# A minibinder for a MOSC domain-containing protein

The target was a MOSC domain-containing protein from Bacilli, possibly a single domain of a larger chain. Its site combined helices and loops, with hydrophobic side chains set among polar groups and many lysines.

Target sequence: MEEPYLHKLFIEKAVPDVTDEVLERRWRGRIYKAEIEEKEWLSHSGLAGDIVEEKRQKREKALFAYPIKHYTYWQEENNDNSIDMGDVGENFSVLEMDEFSVCIGDTYKIGDAIIQVSGPCFRPEKRYCADAFALEMQKSGRTGWYFRVVEEGYIQSKSDMEMIDRPFPALSIAACNEAMYVNKDDLRLTYDLLSCELLSASWKNTLRKRLIQY

Starting minibinder, 64 residues: GLETEFLEDYSEEDIEEFKKLADIDYVYQAIDYYRDDDSEIEDGEYDVELDLGSVVFPVRLIVR

Predicted structure:
């Protein structure tokens, strides 16, 4: 059996000129991916220099992981072979993992760090390297997921990811996406998600709002 | 409820597209993304940017 594997490691950068207006304009149109091939320190806030760490991303969203096989899907669906790893803004381009095989709370050792699945990725803004992908990612369920960092340490691309715990084997990323966007009336799944202490607060806030207003 | 204030001038066609595609759960996920806060979503105004395909919508969402 093939093991979960970190193939490529990226951060996203914006041009660093420091007025909020200039950074905001450049962020909207000029976010650059940078591949990291060296050993890097992974803190509870993620990777140094990553725009997510610098702007507003919570520790529950410290790292964005995306299955490499989805790039083949997007290339075919959009007839666009220029779409490549890193273009949806992931930090971790991964093999042997997808939204059906990855569950909330899944815990991995990678290098010297320990990371834990916190929920599906959600990013509604336009990315410089992805034409109108946000909604299509949600509709297809090909969202990837976030990790929080449980234990800091040095990591490197081209590394095995060893699963060391699976506390919620029924709560796949796919199940989360299904409850949010597809089977909104599945109250059993909704309550199971709300009861999951390892699911990110942002996901639970939306589910709670649905129950109160619906 | 939830009200939307468009922050730019849009055609009626674009506004109709927004209404068709901006599912209420997607909109609340966007509110949570931009407010960067772990607390429950309270009444208030939230400026968000939504990429809904051919058109990107900077909107103010009013939760009451």
């Amino acid at each position: 059996m093939e093991e979960p594997y970190l193939h490529k490691l990226f951060i996203e950068k914006a041009v660093p000129d420091v007025t909020d207006e200039v950074l905001e304009r450049r962020w909207r149109g000029r976010i650059y991916k940078a591949e990291i091939e060296e050993k890097e320190w992974l803190s509870h806030s993620g990777l140094a220099g990553d725009i997510v760490e610098e702007k507003r991303q919570k520790r529950e969203k410290a790292l964005f992981a995306y299955p490499i096989k989805h790039y083949t899907y997007w290339q075919e669906e959009n007839n666009d072979n220029s779409i490549d790893m890193g273009d949806v803004g992931e930090n971790f381009s991964v093999l042997e993992m997808d939204e059906f095989s990855v569950c909330i709370g899944d815990t991995y050792k990678i290098g010297d760090a320990i990371i834990q699945v916190s929920g599906p990725c959600f990013r509604p803004e336009k990315r410089y390297c992805a034409d109108a992908f946000a909604l299509e990612m949600q509709k297809s369920g090909r969202t990837g997921w976030y990790f929080r960092v449980v234990e800091e340490g040095y990591i490197q691309s081209k590394s095995d990811m060893e699963m060391i715990d699976r506390p919620f084997p029924a709560l796949s990323i796919a199940a989360c996406n299904e409850a949010m966007y597809v089977n909104k009336d599945d109250l059993r799944l909704t309550y199971d998600l709300l009861s999951c202490e390892l699911l990110s607060a942002s996901w639970k806030n939306t589910l709670r709002k649905r129950l109160i207003q619906y | 409820g939830l009200e939307t204030e468009f922050l730019e001038d849009y055609s009626e066609e674009d506004i109709e597209e927004f209404k068709k595609l901006a599912d209420i759960d997607y909109v609340y996920q966007a509110i949570d993304y931009y407010r960067d806060d772990d607390s429950e979503i309270e009444d208030g105004e939230y400026d968000v940017e939504l990429d809904l395909g051919s058109v990107v919508f900077p909107v103010r969402l009013i939760v009451r």

All structures and outcomes here were computed, so every statement about binding is a prediction from a modelled interface, not a measurement. Each mutant was made from, and compared with, the best design so far, called the baseline. Mutations always refer to the binder.

## The second helix and its surroundings

A30N raised predicted affinity and became the baseline. The alanine, in the binder's second helix, had rested against target F122 and P124. Asparagine kept the F122 contact and used its amide to form a hydrogen bond with target D131. The pose shifted, and binder Y26 also bonded to D131, while binder Y28 lost its bond to target Q213. A small polar side chain seemed to suit this boundary between aromatic and charged surface.

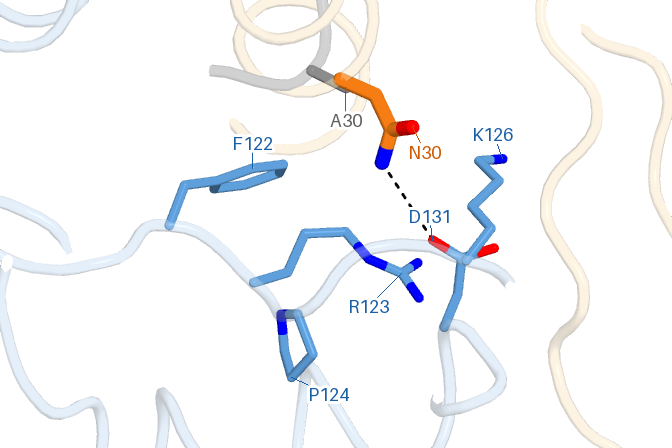
A30N beside target F122, K126 and D131, with the old side chain gray, the new one orange and target residues blue. Throughout, dashed lines are the polar contacts of just the one model drawn; the discussion ignores those that don't recur across predictions.

Y26N+V48F+L50I was predicted to be severely damaging. Binder Y26, in the second helix, had lain against target F122, L135 and Q138 while bonding to D131. On the second strand, V48 had grazed target K126 and L50 had contacted target D131. The mutant could not be placed reliably on the target. Losing the broad tyrosine ring was a plausible cause, although the strand mutations may have contributed.

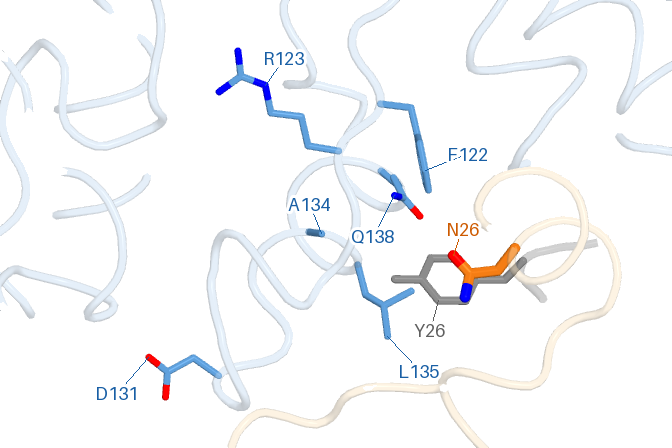
Y26N with target F122, D131, L135 and Q138.

Predicted affinity fell with L2A+Y28W+D36N. Leucine on the first strand had reached target K209 and Q213, whereas the shorter alanine only brushed Q213. Tryptophan at helix position 28 kept target T206 and K209 but lost N205. In the following loop, N36 stayed against target Q57 and added a hydrogen bond to the backbone of target K58. The binder also moved, breaking the bond from its Y26 to target D131. The losses apparently outweighed the gains, but no single mutation could be blamed.

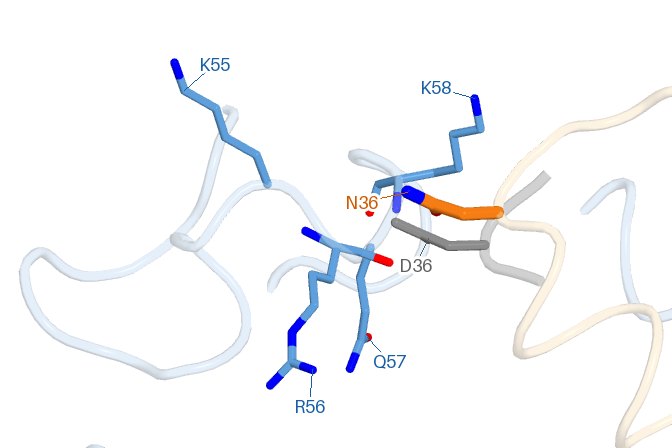
D36N next to target K55, R56, Q57 and K58.

L21F+V63L was predicted to destabilize the complex greatly. L21, in the first helix, had only skimmed target L135, and V63, on the third strand, had been just within reach of target K209. With both enlarged, no dependable binding geometry emerged. Such light contacts did not explain so large an effect.

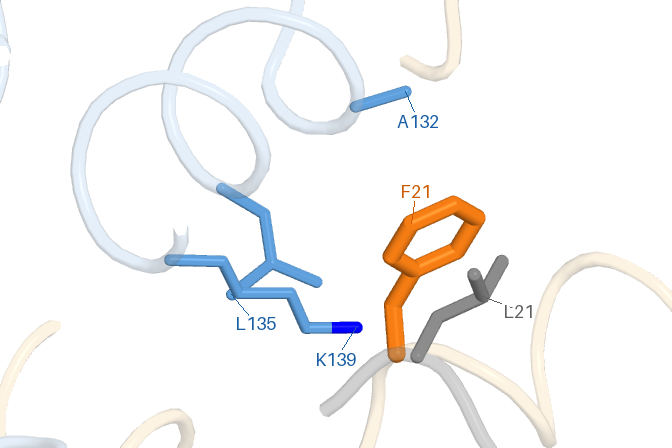
L21F near target A132, L135 and K139.

A22I+L50I was predicted to be advantageous, and both mutations were carried forward. At loop position 22, alanine had hardly reached target L135, while the larger isoleucine settled against it. I50 contacted target D131 much as leucine had, and binder D25 lost a salt bridge to target K184. Better hydrophobic coverage of L135 was the likeliest benefit, though neither mutation was tested alone.

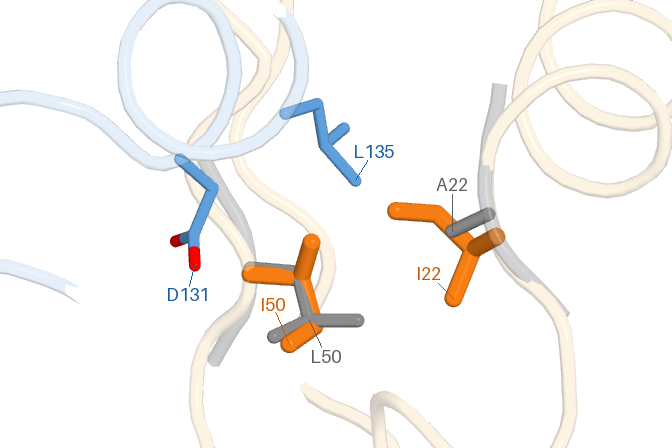
A22I and L50I with target L135 and D131.

With N30A+D36P+V48I, predicted affinity dropped steeply. In the current baseline, binder N30 hydrogen-bonded to target K126; alanine kept the contact with target F122 but could not make that bond. Loop position 36 traded a glancing contact with target K58 for one with R56, and strand position 48 lost its faint touch on target K126. The pose shifted, and binder Y26 lost its bond to target D131. This agreed with the earlier advantage of asparagine over alanine, although proline may also have strained the loop.

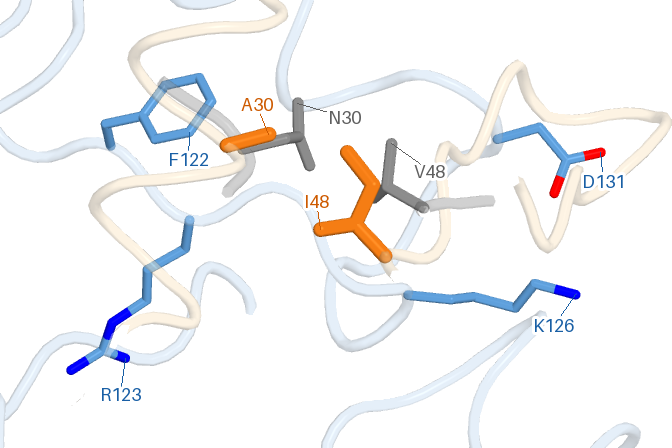
N30A and V48I with target F122, R123, K126 and D131.

## The connecting loops and the second strand

E40P was predicted to be tolerated, with essentially no change, and the baseline stayed as it was. The glutamate, in the loop after the second helix, had touched target N205 and formed a salt bridge with target R208. Proline retained only a slight contact with N205. The salt bridge may have been worth little, as is common for ion pairs exposed to water, or proline's rigidity may have offset its loss.

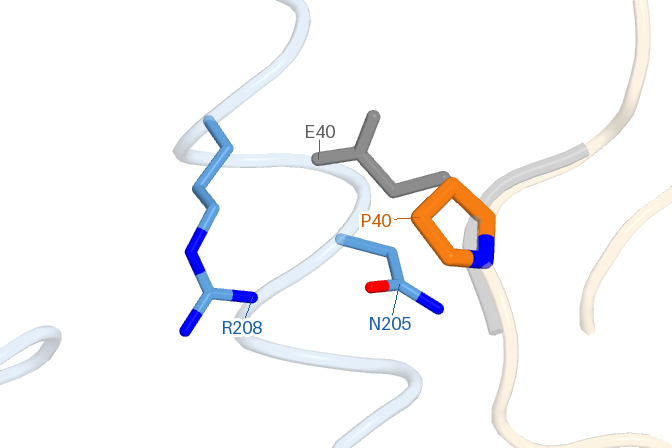
E40P beside target N205 and R208.

E42Q lowered predicted affinity. Neither side chain at this loop position made lasting contact with the target, so direct contacts offered no explanation. Removing a negative charge might have weakened longer-range attraction to the lysine-rich site.

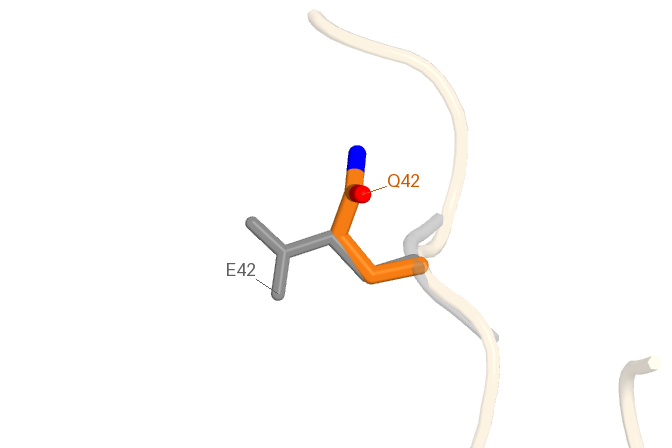
E42Q, with no target residue close enough to be drawn.

D23E+D51G was predicted to be highly destabilizing. Loop residue D23 had formed a salt bridge with target K184. D51, on the second strand, had sat against target A130 and shared backbone hydrogen bonds with target D131 and A132. The mutant had no trustworthy bound arrangement. Glycine can make the same backbone bonds, but its flexibility may have loosened the strand that presented them. The longer glutamate could also have spoiled the geometry near K184.

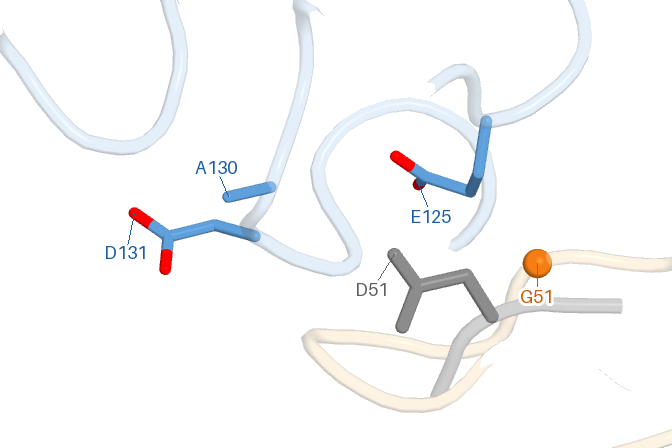
D51G with target E125, A130 and D131.

## The helix face along target F122 and T206

Y26P caused a large fall in predicted affinity. The tyrosine had spanned target F122, D131, L135 and Q138, and without it the binder's position became uncertain. Proline offers neither an aromatic surface nor a hydroxyl for D131, and it lacks the backbone amide hydrogen used in helical bonding. Lost packing and local distortion could both have mattered.

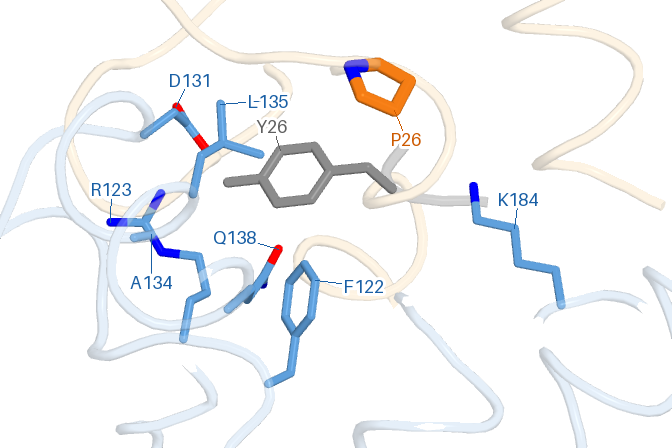
Y26P laid onto the earlier design's pose, among target F122, D131, L135 and Q138.

N30G+L52V was predicted to weaken the complex substantially. Glycine gave up the hydrogen bond to target K126 and most of the contact with F122. At loop position 52, valine, like leucine, only grazed target A132 and L135. As the binder shifted, its I22 left target L135 and its Y26 lost the bond to target D131. Glycine, which also favors helices poorly, was the more likely culprit.

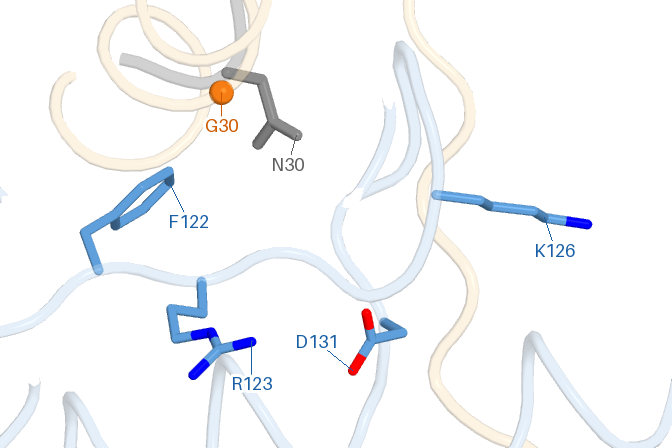
N30G near target F122, R123, K126 and D131.

For D23E+Y26N, the prediction was severe damage. The mutations altered both the aspartate paired with target K184 and the ring covering target F122 and L135, and no reliable complex was modelled. Each had already appeared in another strongly disfavored combination, so their effects could not be separated. Still, every mutant lacking binder Y26 had failed to find a well-defined position.

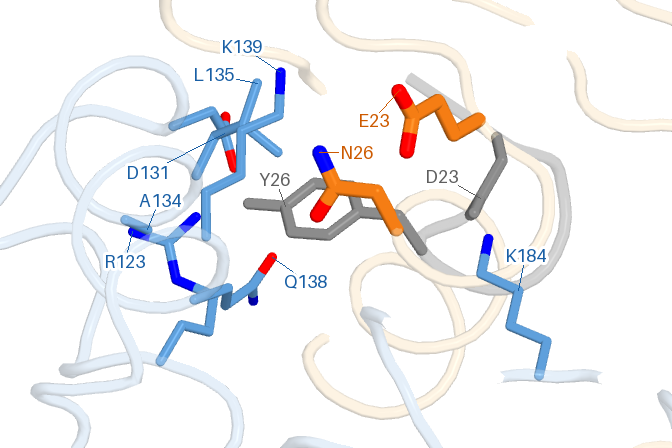
Y26N and D23E with target D131, L135, Q138 and K184.

Predicted affinity fell sharply with Y28R. This helix tyrosine had lain along target N205, T206 and K209, and the arginine mutant could not be positioned with any certainty. An aromatic ring can rest on the hydrocarbon part of a lysine, whereas arginine would bring positive charge close to target K209 and R210. Repulsion and lost packing were both reasonable explanations.

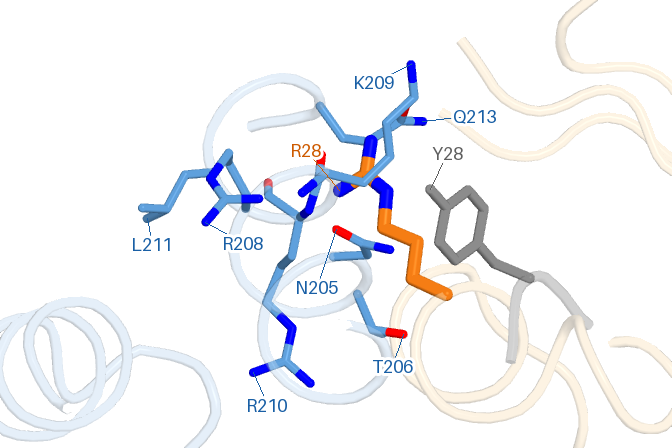
Y28R laid onto the earlier design's pose, beside target N205, T206, K209 and R210.

N30T+R35S was predicted to destabilize the complex strongly. Threonine made only marginal contact with target F122 and P124 and did not reproduce asparagine's bond to K126. Just beyond the helix, serine lost the hydrogen bond from the backbone of binder position 35 to target K58. The pose moved, and binder Y26 again lost its bond to target D131. Polarity alone seemed insufficient at position 30, where the short, branched threonine may have lacked the reach, although R35S could have shared the blame.

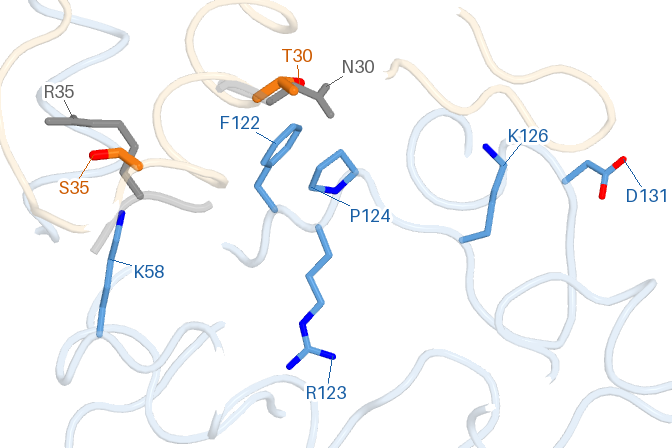
N30T and R35S with target K58, F122, P124 and K126.

## The loop after the second helix

E40W was predicted to be damaging. Tryptophan exchanged the salt bridge to target R208 and the contact with N205 for packing against target R208, K209 and I212. Meanwhile, binder Y33 lost hydrogen bonds to target K61 and R123. Because proline had removed the same salt bridge without penalty, the bulky ring and its indirect effects on the helix were the more probable cause.

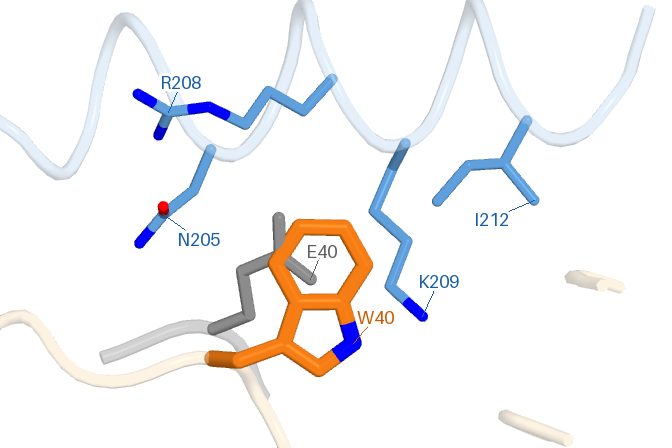
E40W with target N205, R208, K209 and I212.

D9N+E40P+P58K was predicted to stabilize the complex and became the baseline. P40 again gave up the salt bridge to target R208 and only brushed N205, while binder D32 gained a hydrogen bond to that same asparagine. Neither loop position 9 nor position 58 on the third strand had a persistent target contact, before or after. Since E40P alone had been neutral, the gain apparently required at least one of the other mutations. Removing proline from a strand might have helped the binder's own fold, but the contacts did not settle this.

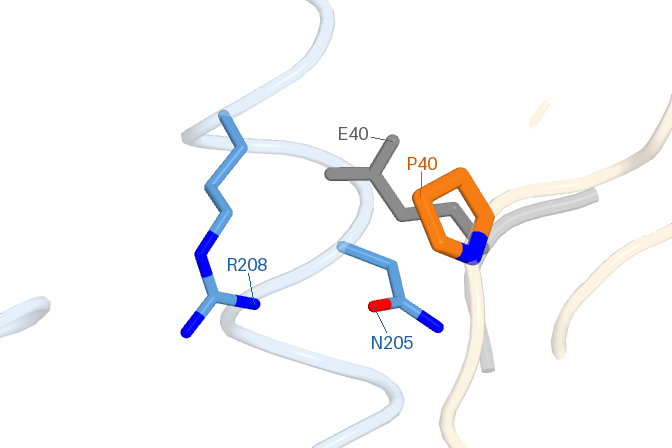
E40P near target N205 and R208.

R35Y brought a steep decline in predicted affinity. The arginine's backbone had hydrogen-bonded to target K58, whereas tyrosine held no consistent contact. Elsewhere, binder Q29 gained a bond to target Y181, but binder L2, I22 and D25 lost their packing against target Q213, L135 and T206, respectively. The side chain may have influenced the loop's shape, and with it how the rest of the binder sat.

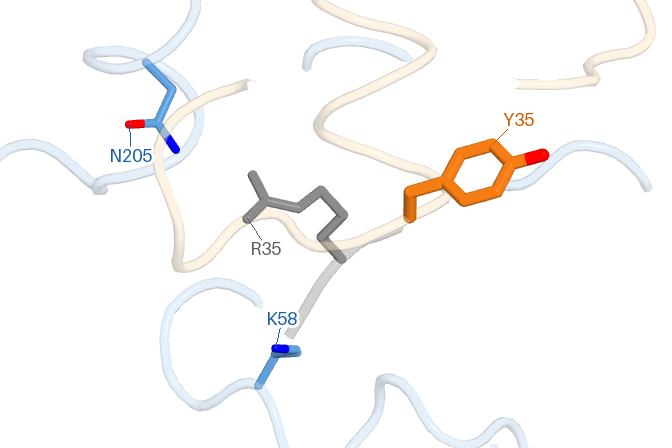
R35Y with target K58 and N205.

## The interface as a whole

The best design carried D9N+A22I+A30N+E40P+L50I+P58K. Its predicted affinity was far above that of the starting design, and its interface was modelled with confidence.

Final sequence: GLETEFLENYSEEDIEEFKKLIDIDYVYQNIDYYRDDDSPIEDGEYDVEIDLGSVVFKVRLIVR

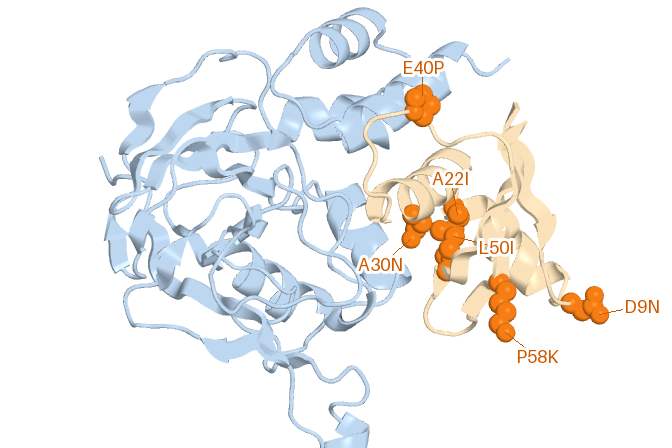
The whole final complex, with the target pale blue, the binder pale orange and side chains that differ from the start as orange spheres.

The predictions favored an interface carried by the binder's second helix. They preferred tyrosine at position 26, covering target F122 and L135 while bonding to D131, and tyrosine at 28, lying along target T206 and K209. At position 30 they favored asparagine, which could touch target F122 and still bond to D131 or K126. Binder Q29 and Y33 also contacted F122, although neither was mutated.

Around that helix, the favored design placed a hydrophobic isoleucine at 22 against target L135 and an aspartate at 23 near target K184. It kept backbone hydrogen bonds from binder R35 to target K58 and from binder D51 to target D131 and A132. The side-chain preferences at 22, 23 and 51 were less certain, resting only on combined mutations.

The predictions argued against replacing binder Y26, N30 or R35, putting positive charge at 28, adding a bulky ring at 40 or neutralizing binder E42. New contacts at the rim, such as those with target Y181, did not appear to compensate for disturbing the fit around target F122, D131 and L135.